# Substitutions in a minibinder against a DUF86 domain-containing protein

The surface covered by the binder was a mostly helical face of a DUF86 domain-containing protein from Alphaproteobacteria, where phenylalanine and methionine side chains lay among charged residues. The 69-residue minibinder rested two helices against it. All structures were predicted and all changes in binding were estimated by a computational model, with nothing measured.

Target sequence: MTANRLPDYLDHMRLAASEALDFLEGSSFNTFAEDRRTQKAVFMSLIFIGEAAARILERFPDFTAAHPEIAWVEMRGMRNRLTHVYFEVDLAIIWNTVQQELPRLLRSLEPQ

Starting binder: SREEDALYEQWKADMRRFRELLEEARRLEASGEGGEELEEVVEELEEAMDEAMESFEESMEQVDREEAQ

This is the structural model for those sequences.
């Protein structure tokens, strides 16, 4: 019987989202904008979220279709931007993603 | 697959290491005890991040190629 990897991918998304929030705990946008080390850690977290989203899109399309409140394609797109053109990313967009969208993602991924 | 399992275990280990190094760097900066120790921690963090990103991307490309077959 083939193992169902969906819970693992979701768990990895939750972990990476939580870590991105932890990296920015107590920060302001100005502090974030001046701290390249924290920026890189946040970029890595967002890349891992996007990789997990890409896996779920590819392997579990029925699940992603059933959960349109989760921005699967947008998270994959963020990974692509960060891996190929990271030096041109808009830090305000990254900041808002972490501050606004990641808590929403975590609520959507909570077990019911 | 075993390759996919190893990829995610490595990813989890990398994220734990990043958090530990970043917290250490922040602690050194806050204490004012930085200097050479802070420079060493920052260098290790940046090196670990670059290696982890490259390794992760290569592994995901390999998994993608295998699944396309």
């Amino acid at each position: 019987m083939t193992a169902n990897r969906l819970p693992d991918y979701l768990d990895h998304m939750r972990l990476a989202a939580s870590e991105a929030l932890d990296f920015l705990e107590g920060s302001s946008f100005n502090t974030f904008a001046e701290d390249r080390r924290t920026q890189k850690a946040v970029f890595m977290s967002l890349i891992f979220i996007g990789e997990a989203a890409a896996r779920i899109l590819e392997r579990f399309p029925d699940f992603t279709a059933a959960h349109p409140e989760i921005a699967w394609v947008e998270m994959r797109g963020m990974r692509n931007r960060l891996t190929h053109v990271y030096f041109e990313v808009d830090l305000a967009i990254i900041w808002n993603t972490v501050q606004q969208e990641l808590p929403r993602l975590l609520r959507s991924l909570e077990p019911q | 697959s075993r390759e996919e399992d190893a990829l995610y275990e490595q990813w989890k280990a990398d994220m734990r290491r990043f958090r530990e190094l970043l917290e250490e760097a922040r602690r050194l900066e806050a204490s004012g005890e930085g200097g050479e120790e802070l420079e060493e921690v920052v260098e290790e963090l940046e090196e670990a991040m670059d290696e982890a990103m490259e390794s992760f991307e290569e592994s995901m490309e390999q998994v993608d190629r295998e699944e396309a077959q």

At the start, binder Trp11, Met15, Phe18, Leu22, Met53 and Phe56 covered a patch around target Phe23, Met44 and Phe48, while acidic binder residues paired with target Arg5, Arg37, Arg55 and Arg59. Each step was made from and compared with the current lead, initially this design. Substitutions were carried forward only when the variant outperformed that lead.

## Step 1: K12R

K12R performed on a par with the current lead in silico and was not kept. Binder Lys12, on helix 1, had only grazed target Leu15, and arginine found no stable partner. Exchanging two positive side chains at the margin probably mattered little.

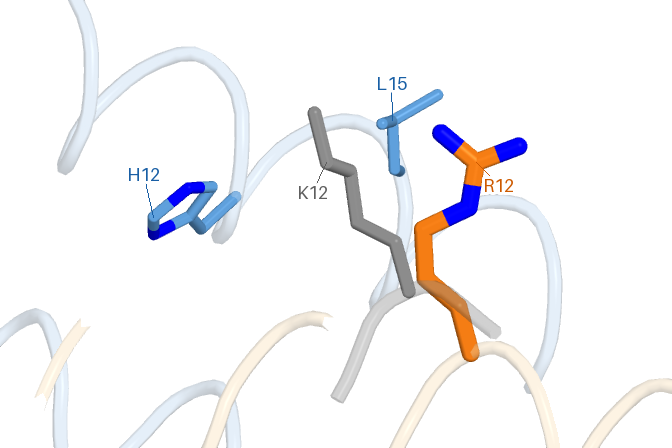
K12R near target His12 and Leu15, with the old side chain in gray, the new one in orange and target residues in blue. Throughout, dashed lines are the polar contacts of just the one model drawn; the text goes by what most predictions agree on, which may be fewer bonds.

## Step 2: L22V, V63G, E67Q

Together, L22V, V63G and E67Q underperformed in silico. The variant could not be placed reliably, so its contacts were unknown. Binder Leu22 had rested against target Phe23 and Arg37, while Val63 had brushed target Arg55 and Arg59 and Glu67 had formed salt bridges with both. Shorter reach, a helix loosened by glycine or the missing charge could each have contributed.

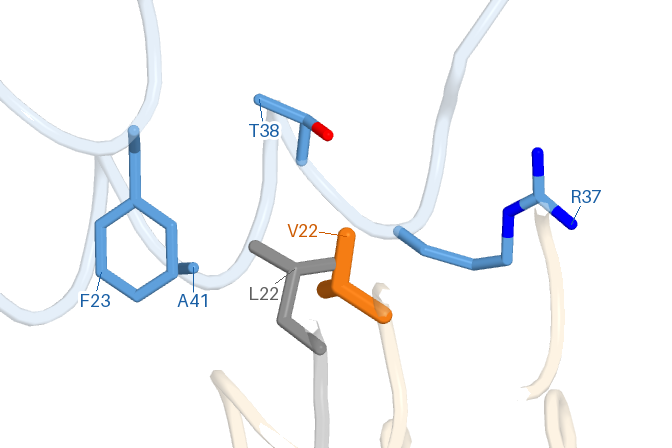
L22V with target Phe23, Arg37, Thr38 and Ala41.

## Step 3: E4R

The charge reversal E4R underperformed the current lead in silico. Binder Glu4, early in helix 1, had made a hydrogen bond to target Tyr9 and a salt bridge with target Arg59. Arginine may have been repelled by this arginine-rich region, although no dependable complex emerged to show it.

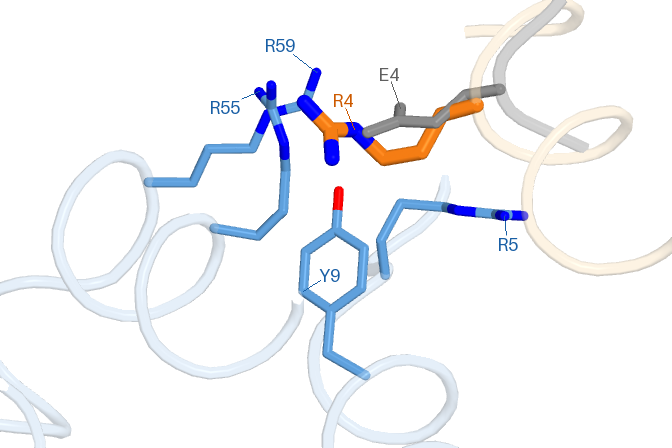
E4R near target Arg5, Tyr9, Arg55 and Arg59, with the variant laid onto the earlier pose.

## Step 4: D64Y

D64Y made little difference in silico, and the lead stayed. On binder helix 2, Asp64 had formed a salt bridge with target Arg55, whereas tyrosine hydrogen-bonded to target Glu51 and Arg79. Binder Glu4 picked up a salt bridge with target Arg55, so gains and losses plausibly balanced.

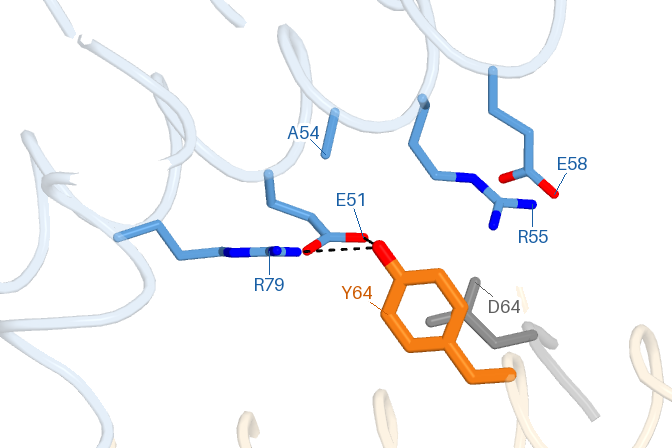
D64Y among target Glu51, Ala54, Arg55, Glu58 and Arg79.

## Step 5: W11F, L22F, E67D

The combination of W11F, L22F and E67D outperformed the starting design by a wide margin in silico and became the current lead. Binder Trp11 had packed against target Ala16 and Phe48; the smaller Phe11 lay against target His12, Leu15 and Phe48. Binder Phe22 added target Thr38 and Ala41 to leucine's partners. Binder Asp67 kept the salt bridge with target Arg59, gave up the one with Arg55 and leaned on Arg5.

The whole binder shifted, bringing its Tyr8 against target Asp11 and breaking the original polar contacts of its Glu4 and Asp5. The new seating may have suited the surface better, but no single substitution could be credited.

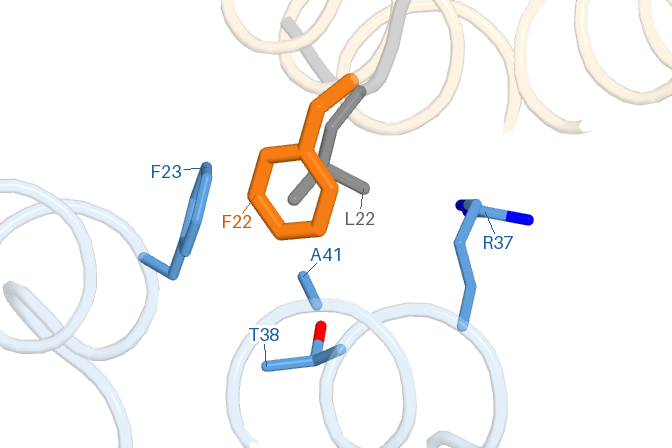
L22F with target Phe23, Arg37, Thr38 and Ala41.

## Step 6: M60P

With M60P, the design underperformed severely in silico. Binder Met60 had nestled among target Tyr9, His12, Ala52 and Arg55, with a hydrogen bond from its backbone to that arginine. The variant had no reliable placement. Proline lacks both methionine's reach and the amide hydrogen a helix needs, so it probably disturbed helix 2 as well as the packing.

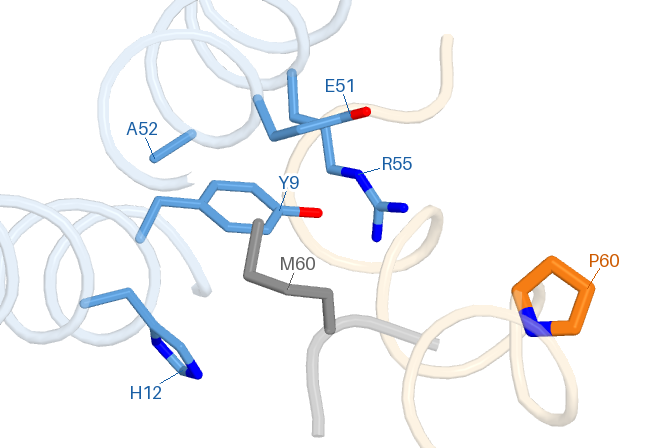
M60P near target Tyr9, His12, Ala52 and Arg55, with the variant laid onto the earlier pose.

## Step 7: E23F

E23F outperformed the current lead in silico and was carried forward. Binder Glu23, on helix 1, had made no lasting contact, whereas the new ring lay against target Asp22 and Phe23. Binder Arg26 also gained a hydrogen bond to target Thr38, while binder Met60 lost its backbone bond to target Arg55. Covering more surface and removing a negative charge near an acidic patch were both plausible benefits.

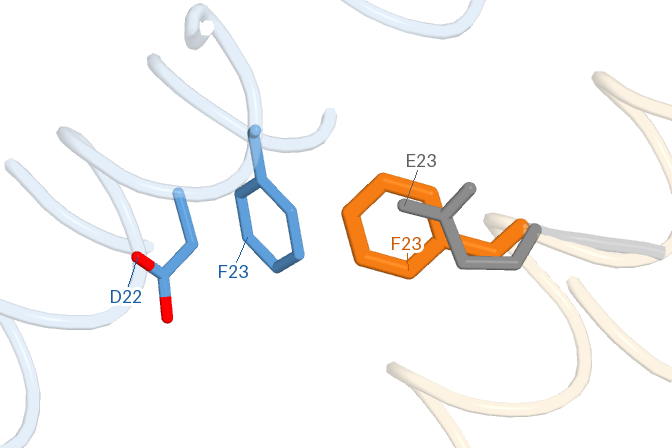
Binder substitution E23F beside target Asp22 and Phe23.

## Step 8: R26Q, F56M, D64N

The variant carrying R26Q, F56M and D64N greatly underperformed in silico. Binder Arg26 had hydrogen-bonded to target Thr38 and the backbone of target Phe23, and binder Asp64 had held target Tyr9 and Arg55. Neither neutral replacement kept a stable contact. As the pose shifted, binder Met56 met target Ile47 and Thr83 in place of His12 and Phe48. Weakening several anchors together probably unseated the binder.

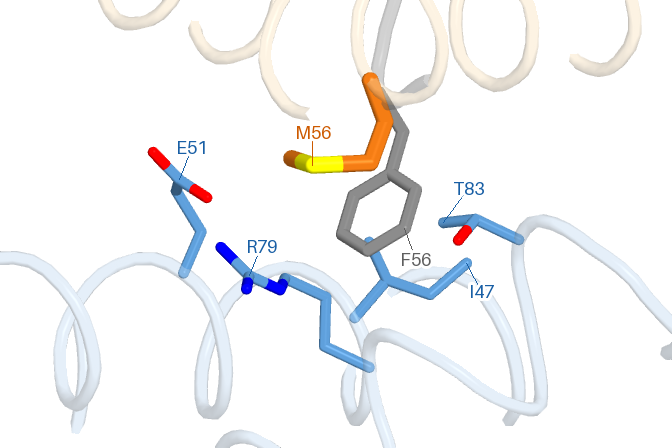
F56M with target Ile47, Glu51, Arg79 and Thr83, with the old binder laid onto the new pose.

## Step 9: R26H, E29W, E66W

R26H, E29W and E66W together roughly matched the current lead in silico and were set aside. Binder His26 lost arginine's hydrogen bonds and only skimmed target Asp35. The tryptophans removed salt bridges with target Arg37 and Arg5, although binder Trp66 still lay against the latter. The contacts did not explain why these losses were tolerated.

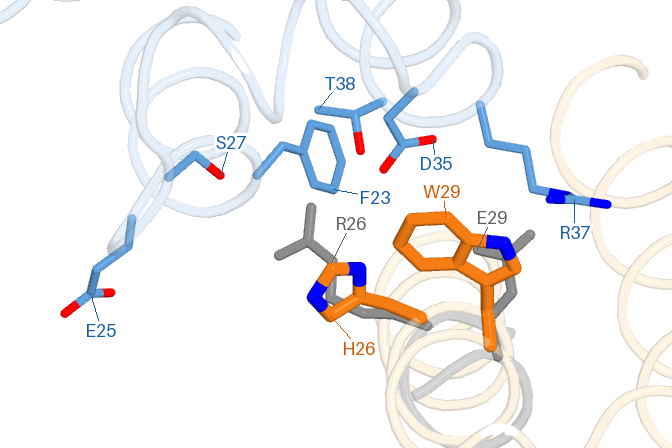
R26H and E29W near target Phe23, Asp35, Arg37 and Thr38.

## Step 10: F18I, A25E, D67L

In silico, the set F18I, A25E and D67L underperformed the current lead. Binder Phe18 had spanned target Phe23, Ala41 and Met44, but isoleucine reached only the methionine. Binder Leu67 could not retain the salt bridge with target Arg59, and the pose moved. These changes apparently outweighed the new salt bridges, including one from binder Glu25 to target Arg37.

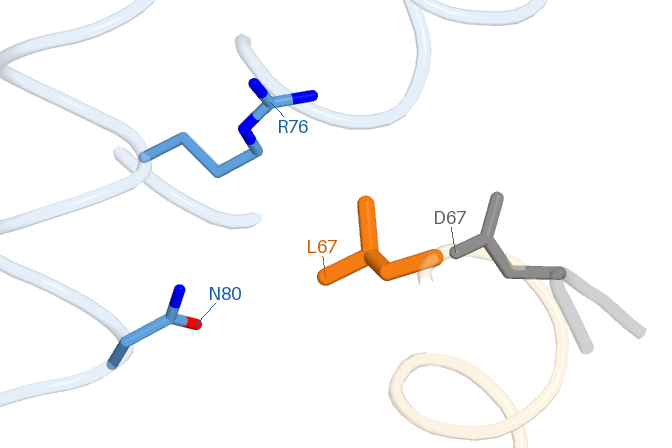
D67L near target Arg76 and Asn80, with the old binder laid onto the new pose.

## Step 11: V42F

V42F underperformed by a large margin in silico. Binder Val42, on helix 2, had made only glancing contact with target Arg37. Phenylalanine packed against that arginine, while binder Ala25 lost touch with it. The ring may have crowded this corner, but so modest a contact change did not account for the size of the drop.

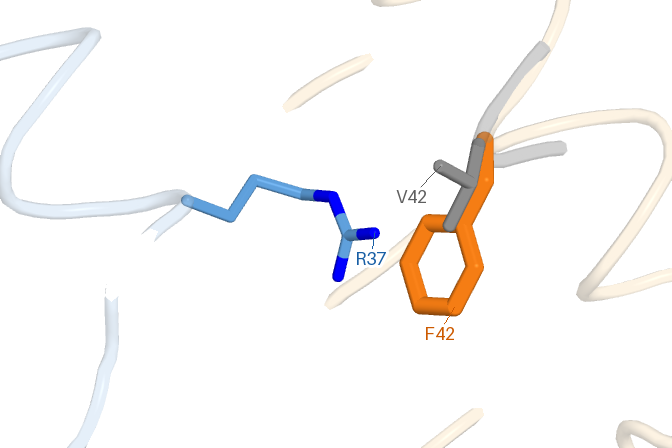
V42F beside target Arg37.

## Step 12: L38H, E46T, A52G

Combining L38H, E46T and A52G gave a design that underperformed badly in silico. Binder position 38 had no lasting target contact before or after, Glu46 had merely brushed target Lys40, and Ala52 had skimmed target Met44 and Phe48. Little direct contact was at stake, so the cost may have lain in the binder's fold: all three replacements favor a helix less than the originals.

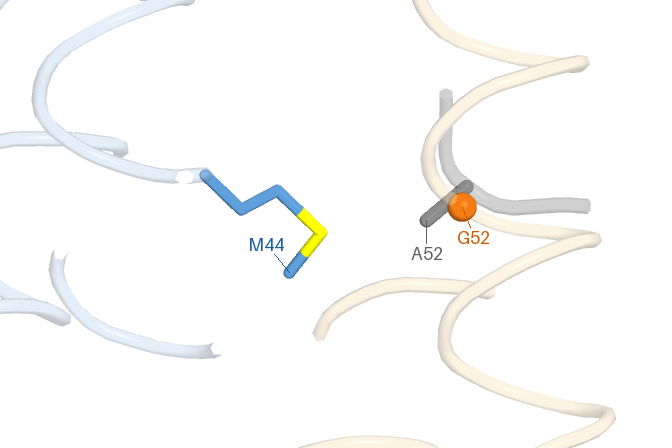
A52G beside target Met44.

## Step 13: R26Q

On its own, R26Q strongly underperformed the current lead in silico. The shorter, neutral glutamine on binder helix 1 lost the hydrogen bonds to target Thr38 and the backbone of target Phe23. Nearby, binder Phe23 also came away from target Phe23. Arginine seemed to help secure this end of the interface, though histidine's tolerance alongside two other substitutions in step 9 suggested that its bonds were not always essential.

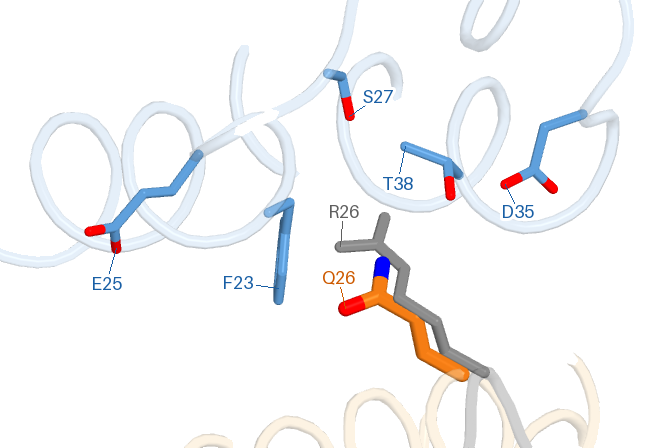
R26Q with target Phe23, Glu25, Ser27, Asp35 and Thr38.

## Step 14: F22L

The reversion F22L far outperformed the current lead in silico and replaced it. Binder Leu22 kept target Phe23 and Arg37 but released Thr38 and Ala41. Elsewhere, binder Tyr8 and Lys12 gained packing against target Leu15, as did binder Met15 against target Phe23. The smaller side chain may have let helix 1 settle more evenly. In hindsight, the gain in step 5 probably came from W11F, E67D or both.

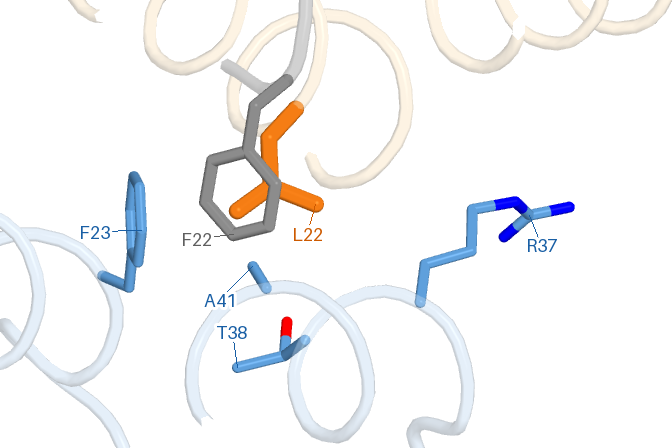
F22L with target Phe23, Arg37, Thr38 and Ala41.

## Step 15: F11I, M15Q, F56M

F11I, M15Q and F56M jointly underperformed in silico, and by a long way. Binder Phe11 and Phe56 had each touched both target His12 and Phe48, and neither replacement reached the histidine. Binder Met15 had stretched across target Glu19, Phe23, Met44 and Phe48, whereas polar glutamine retained only the last. The pose shifted, suggesting that these rings and the methionine had together set the binder's position.

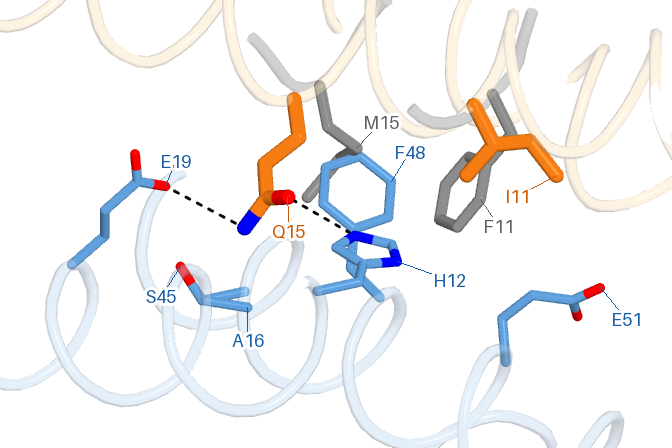
M15Q and F11I near target His12, Glu19, Phe48 and Glu51, with the old binder laid onto the new pose.

## Step 16: Y8F, F18T, M53K

With Y8F, F18T and M53K, the design outperformed the current lead in silico and took its place. Binder Phe8 lost tyrosine's hydrogen bond to the backbone of target Asp11 but still packed against target Asp11, His12 and Leu15. Binder Thr18 retained only target Phe23. Binder Lys53 covered target Met44 and Phe48 as methionine had, presumably through its hydrocarbon stem.

New packing appeared between binder Arg19, Leu22 and Val42 and target Asp22, Thr38 and Arg37, respectively. A closer overall fit may have repaid the local losses, but the individual contributions remained unresolved.

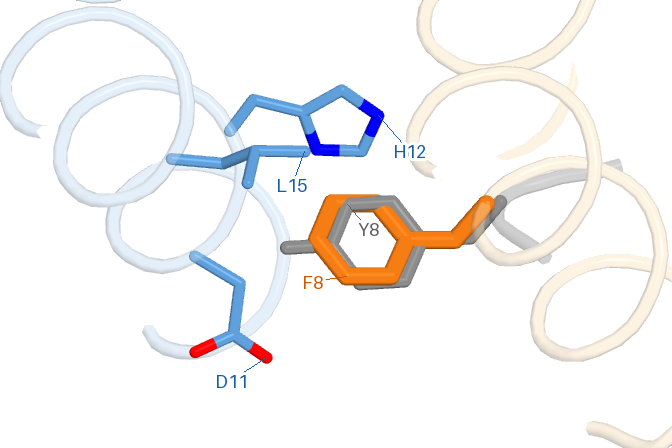
Y8F with target Asp11, His12 and Leu15.

## Step 17: K12Y, L22M, V63F

The trio K12Y, L22M and V63F underperformed in silico. Binder Tyr12 stayed on target Leu15, Met22 lost leucine's contact with target Arg37, and Phe63 added target Arg5 and His12 to valine's partners. Binder Arg26 lost a hydrogen bond to the backbone of target Glu25, and binder Met60 left target Ala52. The larger side chains may have gained contact at their neighbors' expense.

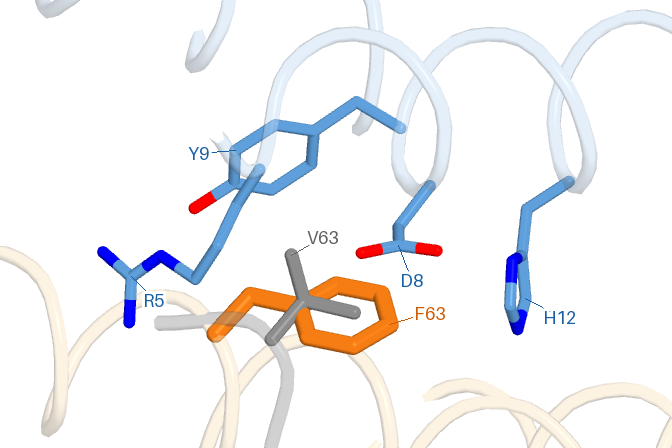
V63F among target Arg5, Asp8, Tyr9 and His12.

## Step 18: R19Y, F23P, D64E

Introducing R19Y, F23P and D64E made the design underperform heavily in silico. No trustworthy pose was obtained. Binder Arg19 had formed salt bridges with target Glu19 and Asp22, and binder Asp64 with target Arg55 and Arg59. Binder Phe23 by then touched the target only lightly, but proline could have distorted helix 1. The lost positive charge or the longer acid might also have contributed.

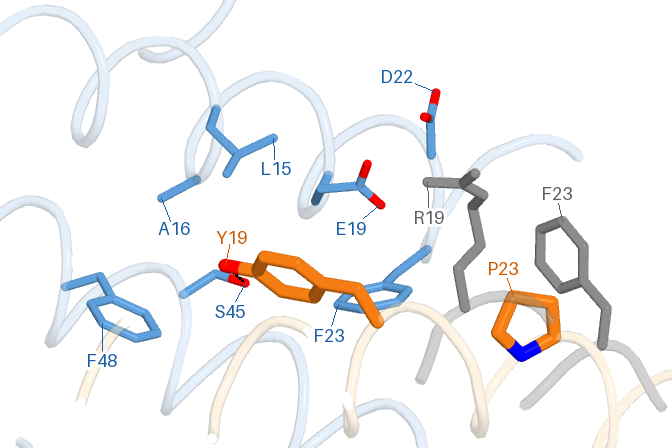
R19Y and F23P with target residues including Glu19, Asp22, Phe23 and Phe48.

## The resulting design

The best design came from step 16 and far outperformed the start in silico, with a confidently predicted interface. It carried Y8F, W11F, F18T, E23F, M53K and E67D.

Final binder: SREEDALFEQFKADMRRTRELLFEARRLEASGEGGEELEEVVEELEEAMDEAKESFEESMEQVDREDAQ

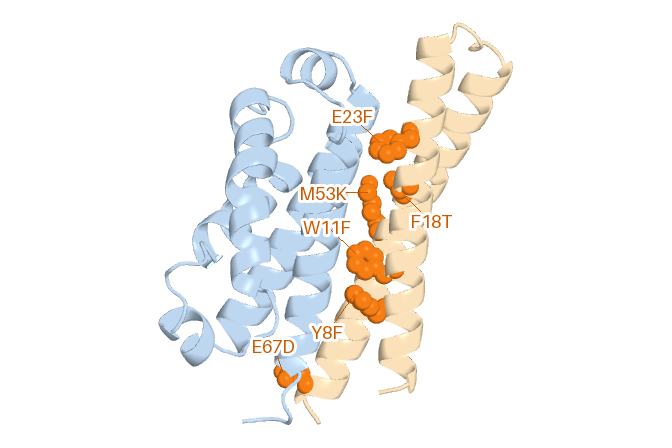
The whole final complex, with the target in pale blue, the binder in pale orange and side chains that differ from the start as orange spheres.

## What this target wants from a binder

The predictions favored a hydrophobic center of well-fitted side chains. Phenylalanines at binder positions 8, 11 and 56 covered the area around target His12, Leu15 and Phe48. Binder Met15 and Met49 lay over target Met44 and its neighbors, and binder Met60 sat between target Tyr9 and Arg55. At binder position 22, leucine was clearly preferred to phenylalanine, even though the ring touched more of the target. At position 23, phenylalanine was preferred to glutamate.

Around that center, the favored design had complementary charges. Binder Arg19 faced target Glu19 and Asp22, and binder Arg26 reached target Asp35, Thr38 and nearby backbone. Acids at binder positions 29, 64, 66 and 67 met target Arg37, Arg55, Arg5 and Arg59, although some of these pairings were replaceable without predicted cost.

The predictions disfavored proline within the binder's helices, phenylalanine at position 42, glutamine at 26 and, in the starting pose, arginine at 4. Combinations that put glycine into helix 2 or removed the ring at position 56 also fared poorly, though those effects were never isolated.